Scientist: The target is a zinc-finger domain-containing protein from Saccharomonospora, possibly a single domain of it: MQRYLWQQAEGRRHAYDTARNPSPRAGESFTALCGQTVAPAPEDMIAGLWLAPTCHACEFQLAARVGWSRSELHRLRISQEGSTA

The starting binder is an antibody Fv: VH: QVQLQESGPGLVKPSETLSLTCTVSGGYVRRFSYALGWIRQPPGKGLEWIGSIFPEGSTNYNPSLKSRVTISVDTSKNQFSLKMNSMTAADTAVYYCARGPIYPNRETGLYRSQVLQYWGQGTLVTVSS VL: QSALTQPPSVSGAPGQRVAISCTGSSANIGAGNFVHWYQQLPRTAPKLLIYGNSNRPSGVPDRFSGSQSGTSASLVITGLQPEDEADYFCQSYDNSSNTWVFGTGTKVTVL

Predicted structure:
């Protein structure tokens, strides 16, 4: 099992630490890497049905934890600021 | 809004190498939750998956094309690329870049991209004999 | 080509129902791999129409529906409209070749 996995919940795809919660269940809250507590709906438990946007804070935290370079973290951070219409 | 745009030559001579680039705007090219891919469509025909590249750098190629395909990412230019060697008339097609979510397999921990959510507009590549 | 098999064309009058089959094998649809559908309007890129057998992305009208049974899938368009005239492709993952496979494509003509 990988240390960090993704789970769709509450309109976003969130990353979580499997050492803290190895398997979030529908209706059960988990703490995402972004610090938010979210709960998946039953439809969120089907991995092939995930089209929700990525939680950027989760992605940034994950990138930092797995050792992305300072320049890559910077590019990741600045790229989200122009995405909203 | 993430947008993908293909660029490269529209005409390639037989036996030469095709080199296409996909420029990503409105987002970063390297995302943990997405794989990047190339698909082609010969005129009047169906779609064919060429290959995909994952955020950790691993690639998966269509076995029928694998010997002559390379997909790579240039994070400094926010682009990813397709190189295809030994082009023939059968390779004439519209080439699309695309992006789709990665889905983890909880039992194996392997990532898969199963749906193509974002597509470029496509670029016609003609191989003239 | 080892593709998912679709009828080359189907047609219907405005307001009618058309169905598009997507026939696979035990190595793809029959293995429990999801079927996705793409709509390709003339001279445009494909657009995701149905994902995960039966789910519609935001913005896709409810007259489009998908289903899967056994080794096959179906896309149904009810209340056919002139703007539905397009090519339609199914897609699944094939376990035996470890590749993404698309259907052969179906041209929908509105009479």
């Amino acid at each position: 099992m990988q240390r960090y996995l993704w789970q769709q919940a509450e309109g976003r795809r969130h990353a979580y630490d499997t050492a803290r919660n190895p398997s979030p269940r529908a209706g059960e809250s988990f703490t995402a890497l972004c610090g938010q507590t979210v709960a998946p709906a039953p439809e969120d438990m089907i991995a092939g049905l995930w089209l929700a946007p990525t939680c950027h804070a989760c992605e940034f935290q994950l990138a930092a934890r797995v050792g992305w370079s300072r320049s890559e973290l910077h590019r990741l951070r600045i790229s989200q600021e122009g995405s909203t219409a | 809004q993430v947008q993908l745009q293909e660029s490269g030559p529209g005409l390639v001579k037989p036996s030469e190498t095709l080199s296409l680039t996909c420029t990503v705007s409105g987002g970063y090219v390297r995302r943990f939750s997405y794989a990047l891919g190339w698909i082609r469509q010969p005129p009047g025909k169906g779609l064919e998956w060429i290959g995909s590249i994952f955020p950790e750098g691993s690639t998966n190629y269509n076995p029928s094309l694998k010997s002559r395909v390379t997909i790579s990412v240039d994070t400094s230019k926010n682009q990813f690329s397709l190189k295809m060697n030994s082009m023939t008339a059968a390779d004439t097609a519209v080439y699309y870049c695309a992006r789709g979510p990665i889905y983890p397999n909880r039992e194996t921990g392997l990532y898969r991209s199963q749906v193509l959510q974002y597509w470029g507009q496509g670029t016609l590549v003609t191989v003239s004999s | 080509q080892s593709a998912l098999t679709q009828p080359p064309s189907v047609s219907g009058a405005p307001g009618q129902r058309v169905a598009i089959s997507c026939t696979g094998s035990s190595a793809n649809i029959g293995a429990g791999n999801f079927v996705h559908w793409y709509q390709q309007l003339p001279r445009t890129a494909p657009k995701l129409l149905i994902y995960g057998n039966s789910n519609r992305p935001s913005g896709v009208p409810d007259r489009f529906s998908g289903s899967q049974s056994g080794t096959s899938a179906s896309l149904v368009i009810t209340g056919l409209q002139p703007e539905d005239e397009a090519d339609y492709f199914c897609q699944s993952y094939d376990n035996s070749s470890n590749t993404w496979v698309f259907g052969t494509g179906t041209k929908v003509t509105v009479l």

Where does it sit?

Colleague: Structures and outcomes here are all computed, not measured. Binder residues carry H: or L: and are numbered sequentially along each chain; target residues have no prefix. CDR-H1 lies against helical residues between E59 and S79 and reaches the strand residues W6 and R13. CDR-H3 and the light chain meet the loop from I46 to L51.

Scientist: H:Y103 rests against A47 and W50. Would H:Y103E bind better or worse than the start?

Colleague: Neither; it is predicted to bind about the same and is not kept. Glutamate retains that packing and hydrogen-bonds to the G48 backbone, so a ring seems dispensable.

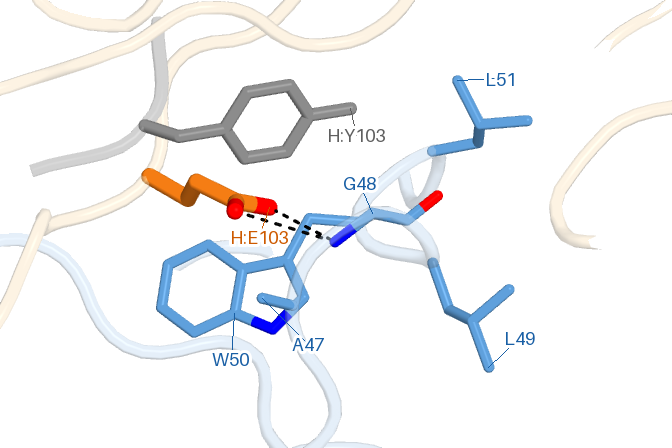
H:Y103E beside A47, G48 and W50, with the old side chain gray, the new one orange and target residues blue. Throughout, dashed lines are the polar contacts of just the one model drawn; some don't hold up in repeat predictions, and the text doesn't count them.

Scientist: H:Y28 lies against W68, R75 and L76, H:P101 touches L51, and the H:G109 backbone hydrogen-bonds to Q2. How would you categorise H:Y28K + H:P101K + H:G109T?

Colleague: Affinity-reducing, by prediction. The pose shifts, H:K28 and H:T109 only graze the target, and H:K101 bonds to T54 but sits near the positive R13. Lost packing and repulsion may both contribute.

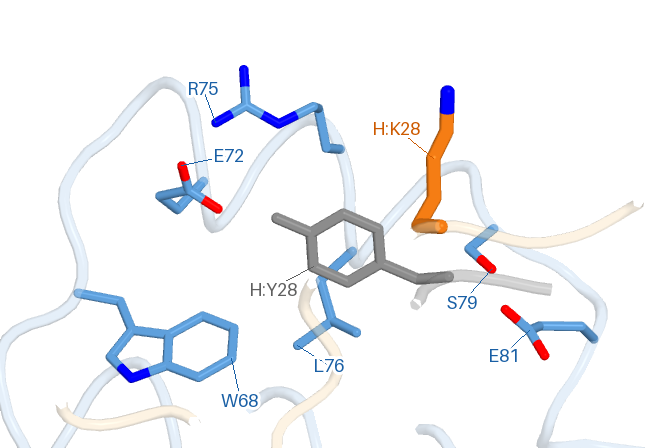
H:Y28K with W68, R75, L76 and S79.

Scientist: H:R30 leans on W68 and forms a salt bridge with E72. Does H:R30F leave binding intact?

Colleague: No, it impairs predicted binding. Phenylalanine still meets W68 but cannot pair with E72, which suggests that the charge matters.

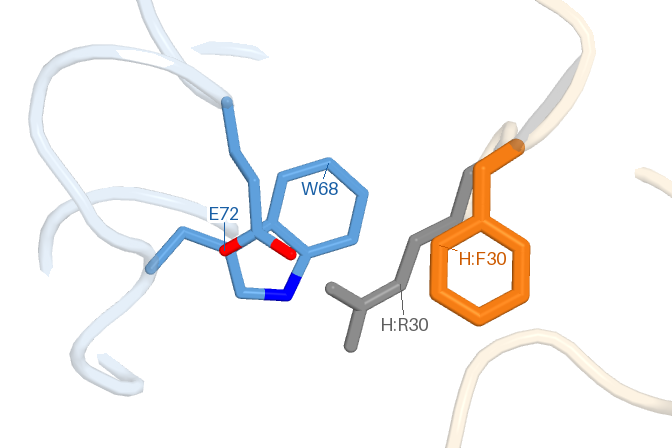
H:R30F with W68 and E72.

Scientist: Besides covering W68, R75 and L76, H:Y28 has a backbone hydrogen bond to S79. Is H:Y28L a stronger or weaker binder than the working design?

Colleague: Weaker, as modelled. Leucine touches R75, L76 and S79 but loses W68 and the hydrogen bond. The longer aromatic side chain probably spans this patch better.

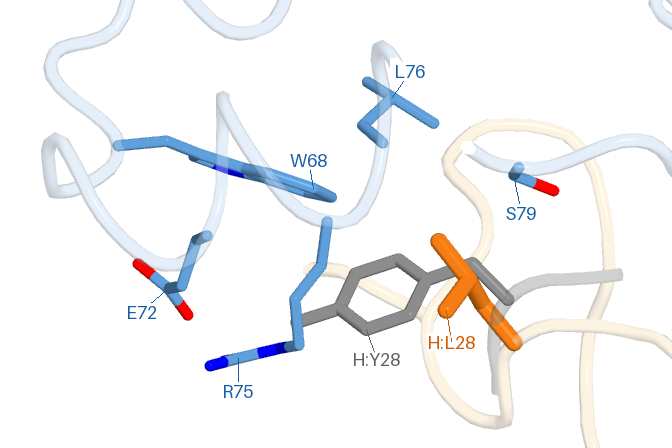
H:Y28L with W68, R75, L76 and S79.

Scientist: H:F32 nestles among W6, E59, L62, A63, V66 and W68. H:Y103 meets A47 and W50, and framework L:Y51 meets L49 and L51. Is H:F32I + H:Y103T + L:Y51D worse at binding?

Colleague: No, the predictions are comparable, and the working design stays. H:I32 keeps E59, L62, A63 and W68, H:T103 keeps W50, and L:D51 keeps L51. These contacts may suffice, perhaps helped by a new hydrogen bond from H:N78 to R75.

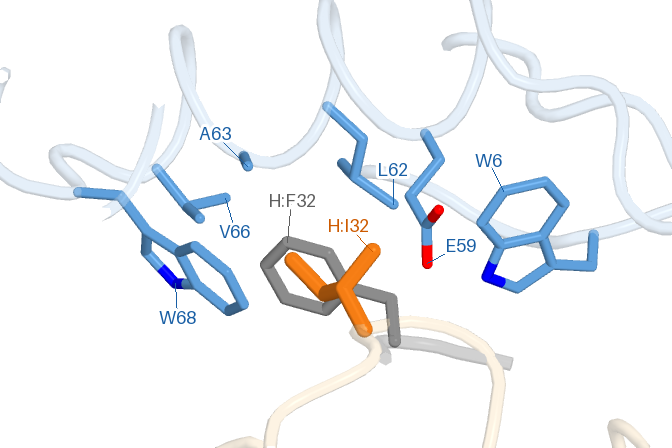
H:F32I with W6, E59, L62, A63 and W68.

Scientist: H:G109 in CDR-H3 bonds to Q2 through its backbone. Would H:G109E bind better or worse?

Colleague: About the same in the model, so it is not adopted. Glutamate finds no lasting partner, and contacts around W6 and R13 rearrange. The Q2 bond appears expendable.

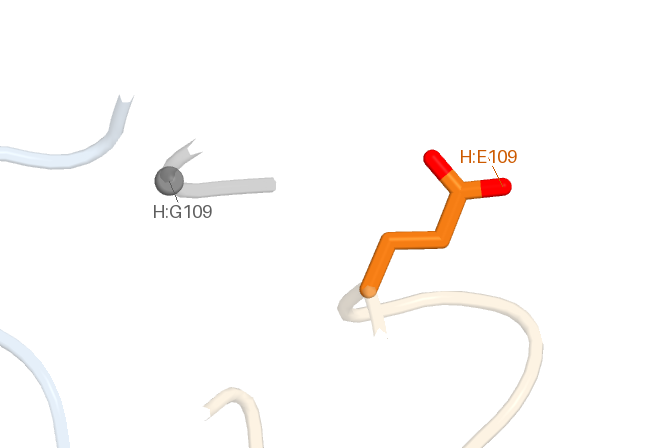
H:G109E, with the old binder laid onto the new pose and no target residue close enough to draw.

Scientist: H:S33 touches W6 and T54, hydrogen-bonds to T54, and bonds to R13 through its backbone. Which category does H:S33G fall into?

Colleague: Predicted affinity-enhancing, and it becomes the working design. Glycine keeps only the backbone bond to R13. Lost contacts do not explain a gain, though glycine's flexibility may let CDR-H1 settle more comfortably.

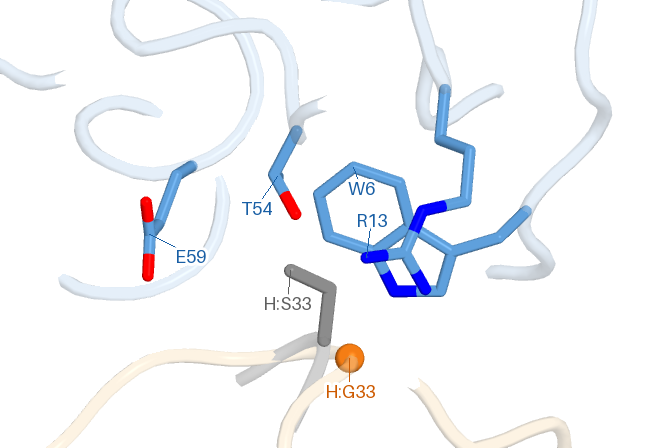
H:S33G with W6, R13, T54 and E59.

Scientist: H:Y103 now lies along A47, G48 and W50. Does binding stay intact with H:Y103L?

Colleague: No, it is expected to suffer. Leucine only brushes those residues. Glutamate and threonine both kept W50 in earlier, neutral variants, so holding that contact may matter more than being hydrophobic.

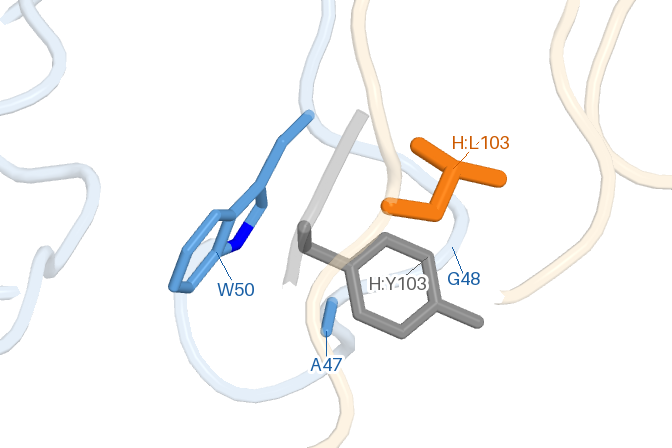
H:Y103L with A47, G48 and W50.

Scientist: H:R31 forms salt bridges with E59 and E81, H:G33 bonds to R13, and H:Y103 covers A47, G48 and W50. Is H:R31P + H:G33F + H:Y103L stronger or weaker?

Colleague: Far weaker, by prediction, with no reliable pose from which to read contacts. H:Y103L is already unfavorable alone, and a rigid proline and bulky phenylalanine could also distort CDR-H1.

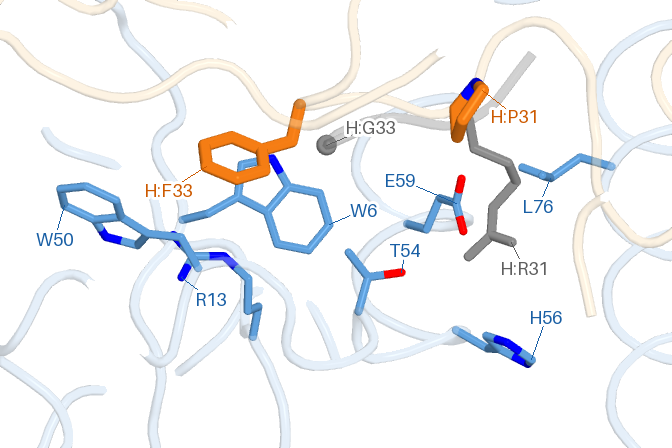
H:R31P + H:G33F with W6, R13, T54 and E59.

Scientist: H:G27 just skims S79 and E81. Is H:G27T worse at binding than the working design?

Colleague: Yes, it is computed to be worse. Threonine gains packing and a hydrogen bond with E81, while H:Q117 loses L51. The contacts do not clearly explain the decline.

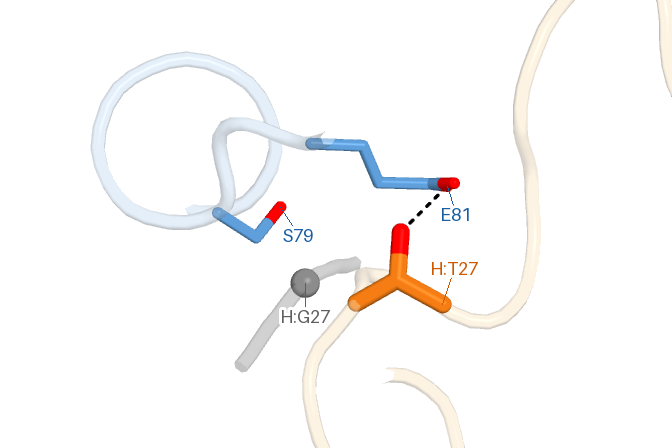
H:G27T with S79 and E81.

Scientist: H:G26 and H:G27 lightly touch the region from S79 to E81, and H:Y34 hydrogen-bonds to R13. Would H:G26D + H:G27R + H:Y34F bind better or worse?

Colleague: Far worse, as modelled. The pose shifts, H:D26 has no stable partner, H:R27 grazes S79, and H:R31 loses its bridge to E81. H:F34 lacks the hydroxyl for bonding to R13. That loss or reduced loop flexibility could be responsible.

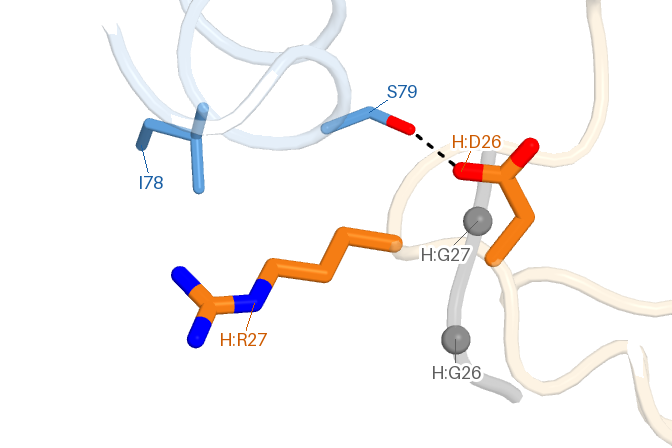
H:G26D + H:G27R near I78 and S79, with the old binder laid onto the new pose.

Scientist: H:R31 pairs with E59 and E81, H:F32 sits among W6, E59, L62, A63 and W68, and L:N55 in CDR-L2 brushes L49. How would you classify H:R31S + H:F32L + L:N55R?

Colleague: Affinity-enhancing in the prediction, and all three replacements are carried forward. H:S31 trades the salt bridges for a hydrogen bond to E59, H:L32 keeps the packing around L62 and W68, and L:R55 lies against L49. Smaller CDR-H1 side chains may fit better, but no single replacement can take the credit.

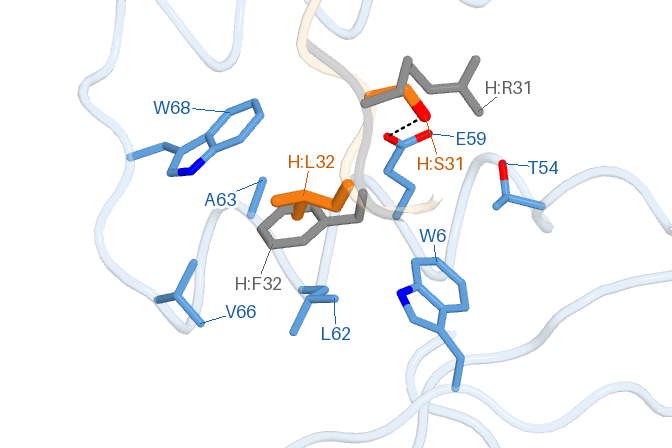
H:R31S + H:F32L with E59, L62, A63 and W68.

Scientist: H:R30 engages W68 and E72, H:P101 touches L51, and H:R106 touches L5 and bonds to the P22 backbone. Does H:R30Y + H:P101W + H:R106Y leave binding intact?

Colleague: No, predicted binding falls sharply. H:Y30 keeps W68 without the salt bridge, H:Y106 has no steady partner, and H:W101 presses against W6, R13 and W50. H:G33 loses R13 and H:Y103 loses W50, so crowding may compound the loss of charge.

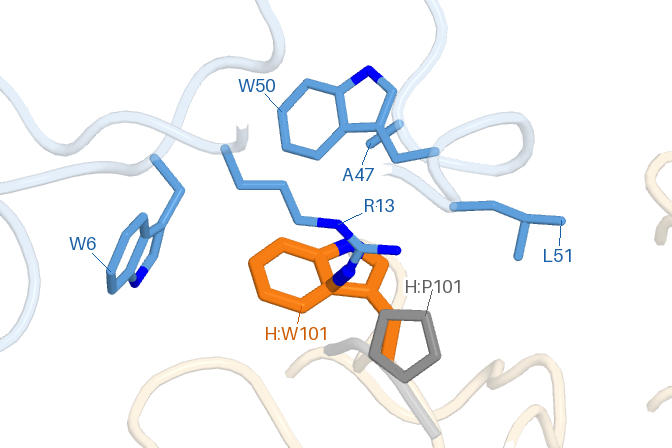
H:P101W with W6, R13, W50 and L51.

Scientist: Neither H:L36 in CDR-H1 nor H:S113 in CDR-H3 consistently touches the target. Is H:L36W + H:S113V stronger or weaker?

Colleague: Stronger, as computed, and both join the working design. Neither new residue makes steady contact, but H:I102 now meets W6 and H:Q114 meets G48. An indirect effect on loop shape is plausible, from either replacement or both.

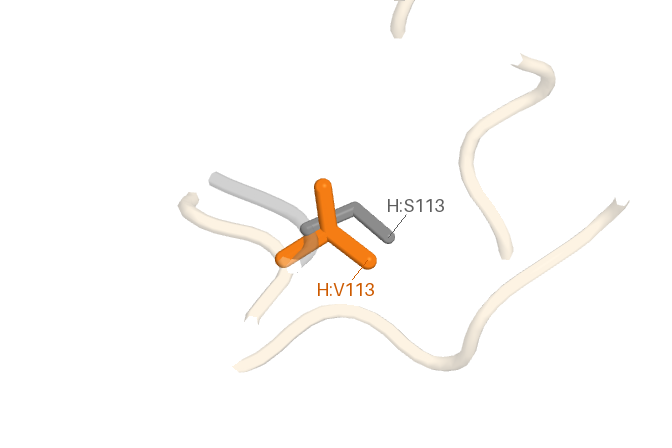
H:S113V, with no target residue close enough to draw.

Scientist: H:L32 sits against E59, L62, A63 and W68, H:G109 bonds to Q2, and L:F34 in CDR-L1 covers I46 and L49. Is H:L32F + H:G109R + L:F34I worse at binding?

Colleague: Yes, it is predicted to be far worse. H:F32 adds packing against W6 while H:I102 loses it, H:R109 bonds to T18, and L:I34 meets G48 instead of I46 and L49. Earlier working designs accommodate H:F32, so the lost light-chain packing is a suspect, though it is not isolated.

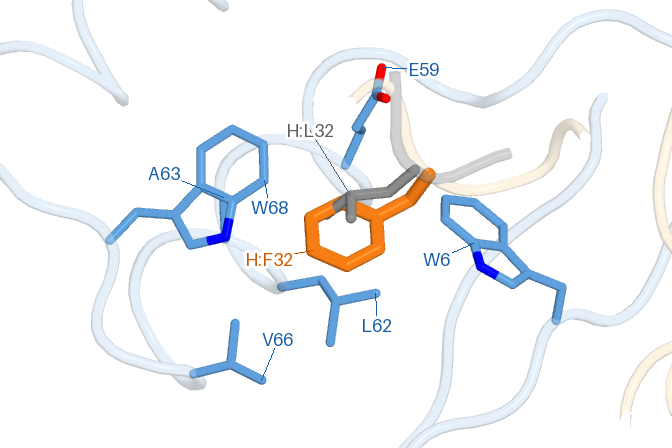
H:L32F with W6, E59, L62, A63 and W68.

Scientist: Which design is best overall?

Colleague: The one carrying H:R31S + H:F32L + H:S33G + H:L36W + H:S113V + L:N55R, predicted to bind far better than the start: VH: QVQLQESGPGLVKPSETLSLTCTVSGGYVRSLGYAWGWIRQPPGKGLEWIGSIFPEGSTNYNPSLKSRVTISVDTSKNQFSLKMNSMTAADTAVYYCARGPIYPNRETGLYRVQVLQYWGQGTLVTVSS VL: QSALTQPPSVSGAPGQRVAISCTGSSANIGAGNFVHWYQQLPRTAPKLLIYGNSRRPSGVPDRFSGSQSGTSASLVITGLQPEDEADYFCQSYDNSSNTWVFGTGTKVTVL

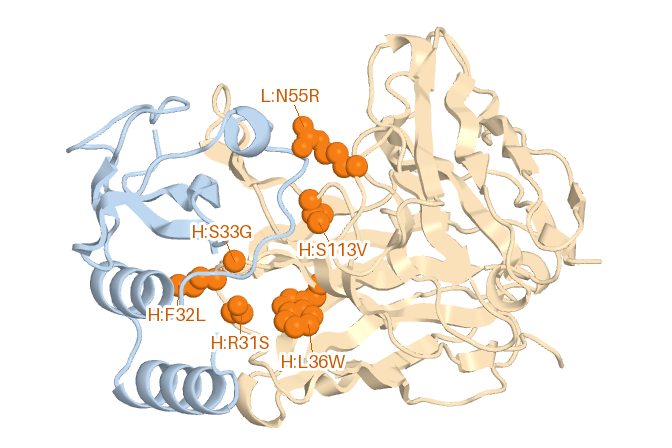
The final complex, with the target pale blue, the binder pale orange and side chains that differ from the start as orange spheres.

Scientist: What does this target want from a binder?

Colleague: Along the helices, the predictions favor an aromatic H:Y28 across W68, R75 and L76, a positive H:R30 opposite E72, and a hydrophobic side chain at H:32 against L62, A63 and W68. They favor glycine at H:27 and H:33, and the best design hydrogen-bonds to E59 through H:S31 and to R13 through H:Y34.

At the target's hydrophobic loop, they favor a residue at H:103 that holds W50, with H:P101, L:F34 and L:Y51 covering I46, L49 and L51. H:W36 and H:V113 are supported only as a pair, and H:S31, H:L32 and L:R55 only as a group.

They argue against leucine at H:28 or H:103 and against exchanging the H:30 charge for a ring. Less certainly, since the evidence comes from combined replacements, they disfavor bulk at H:33 or H:101 beside R13, and losing the H:Y34 hydroxyl or the L:F34 ring.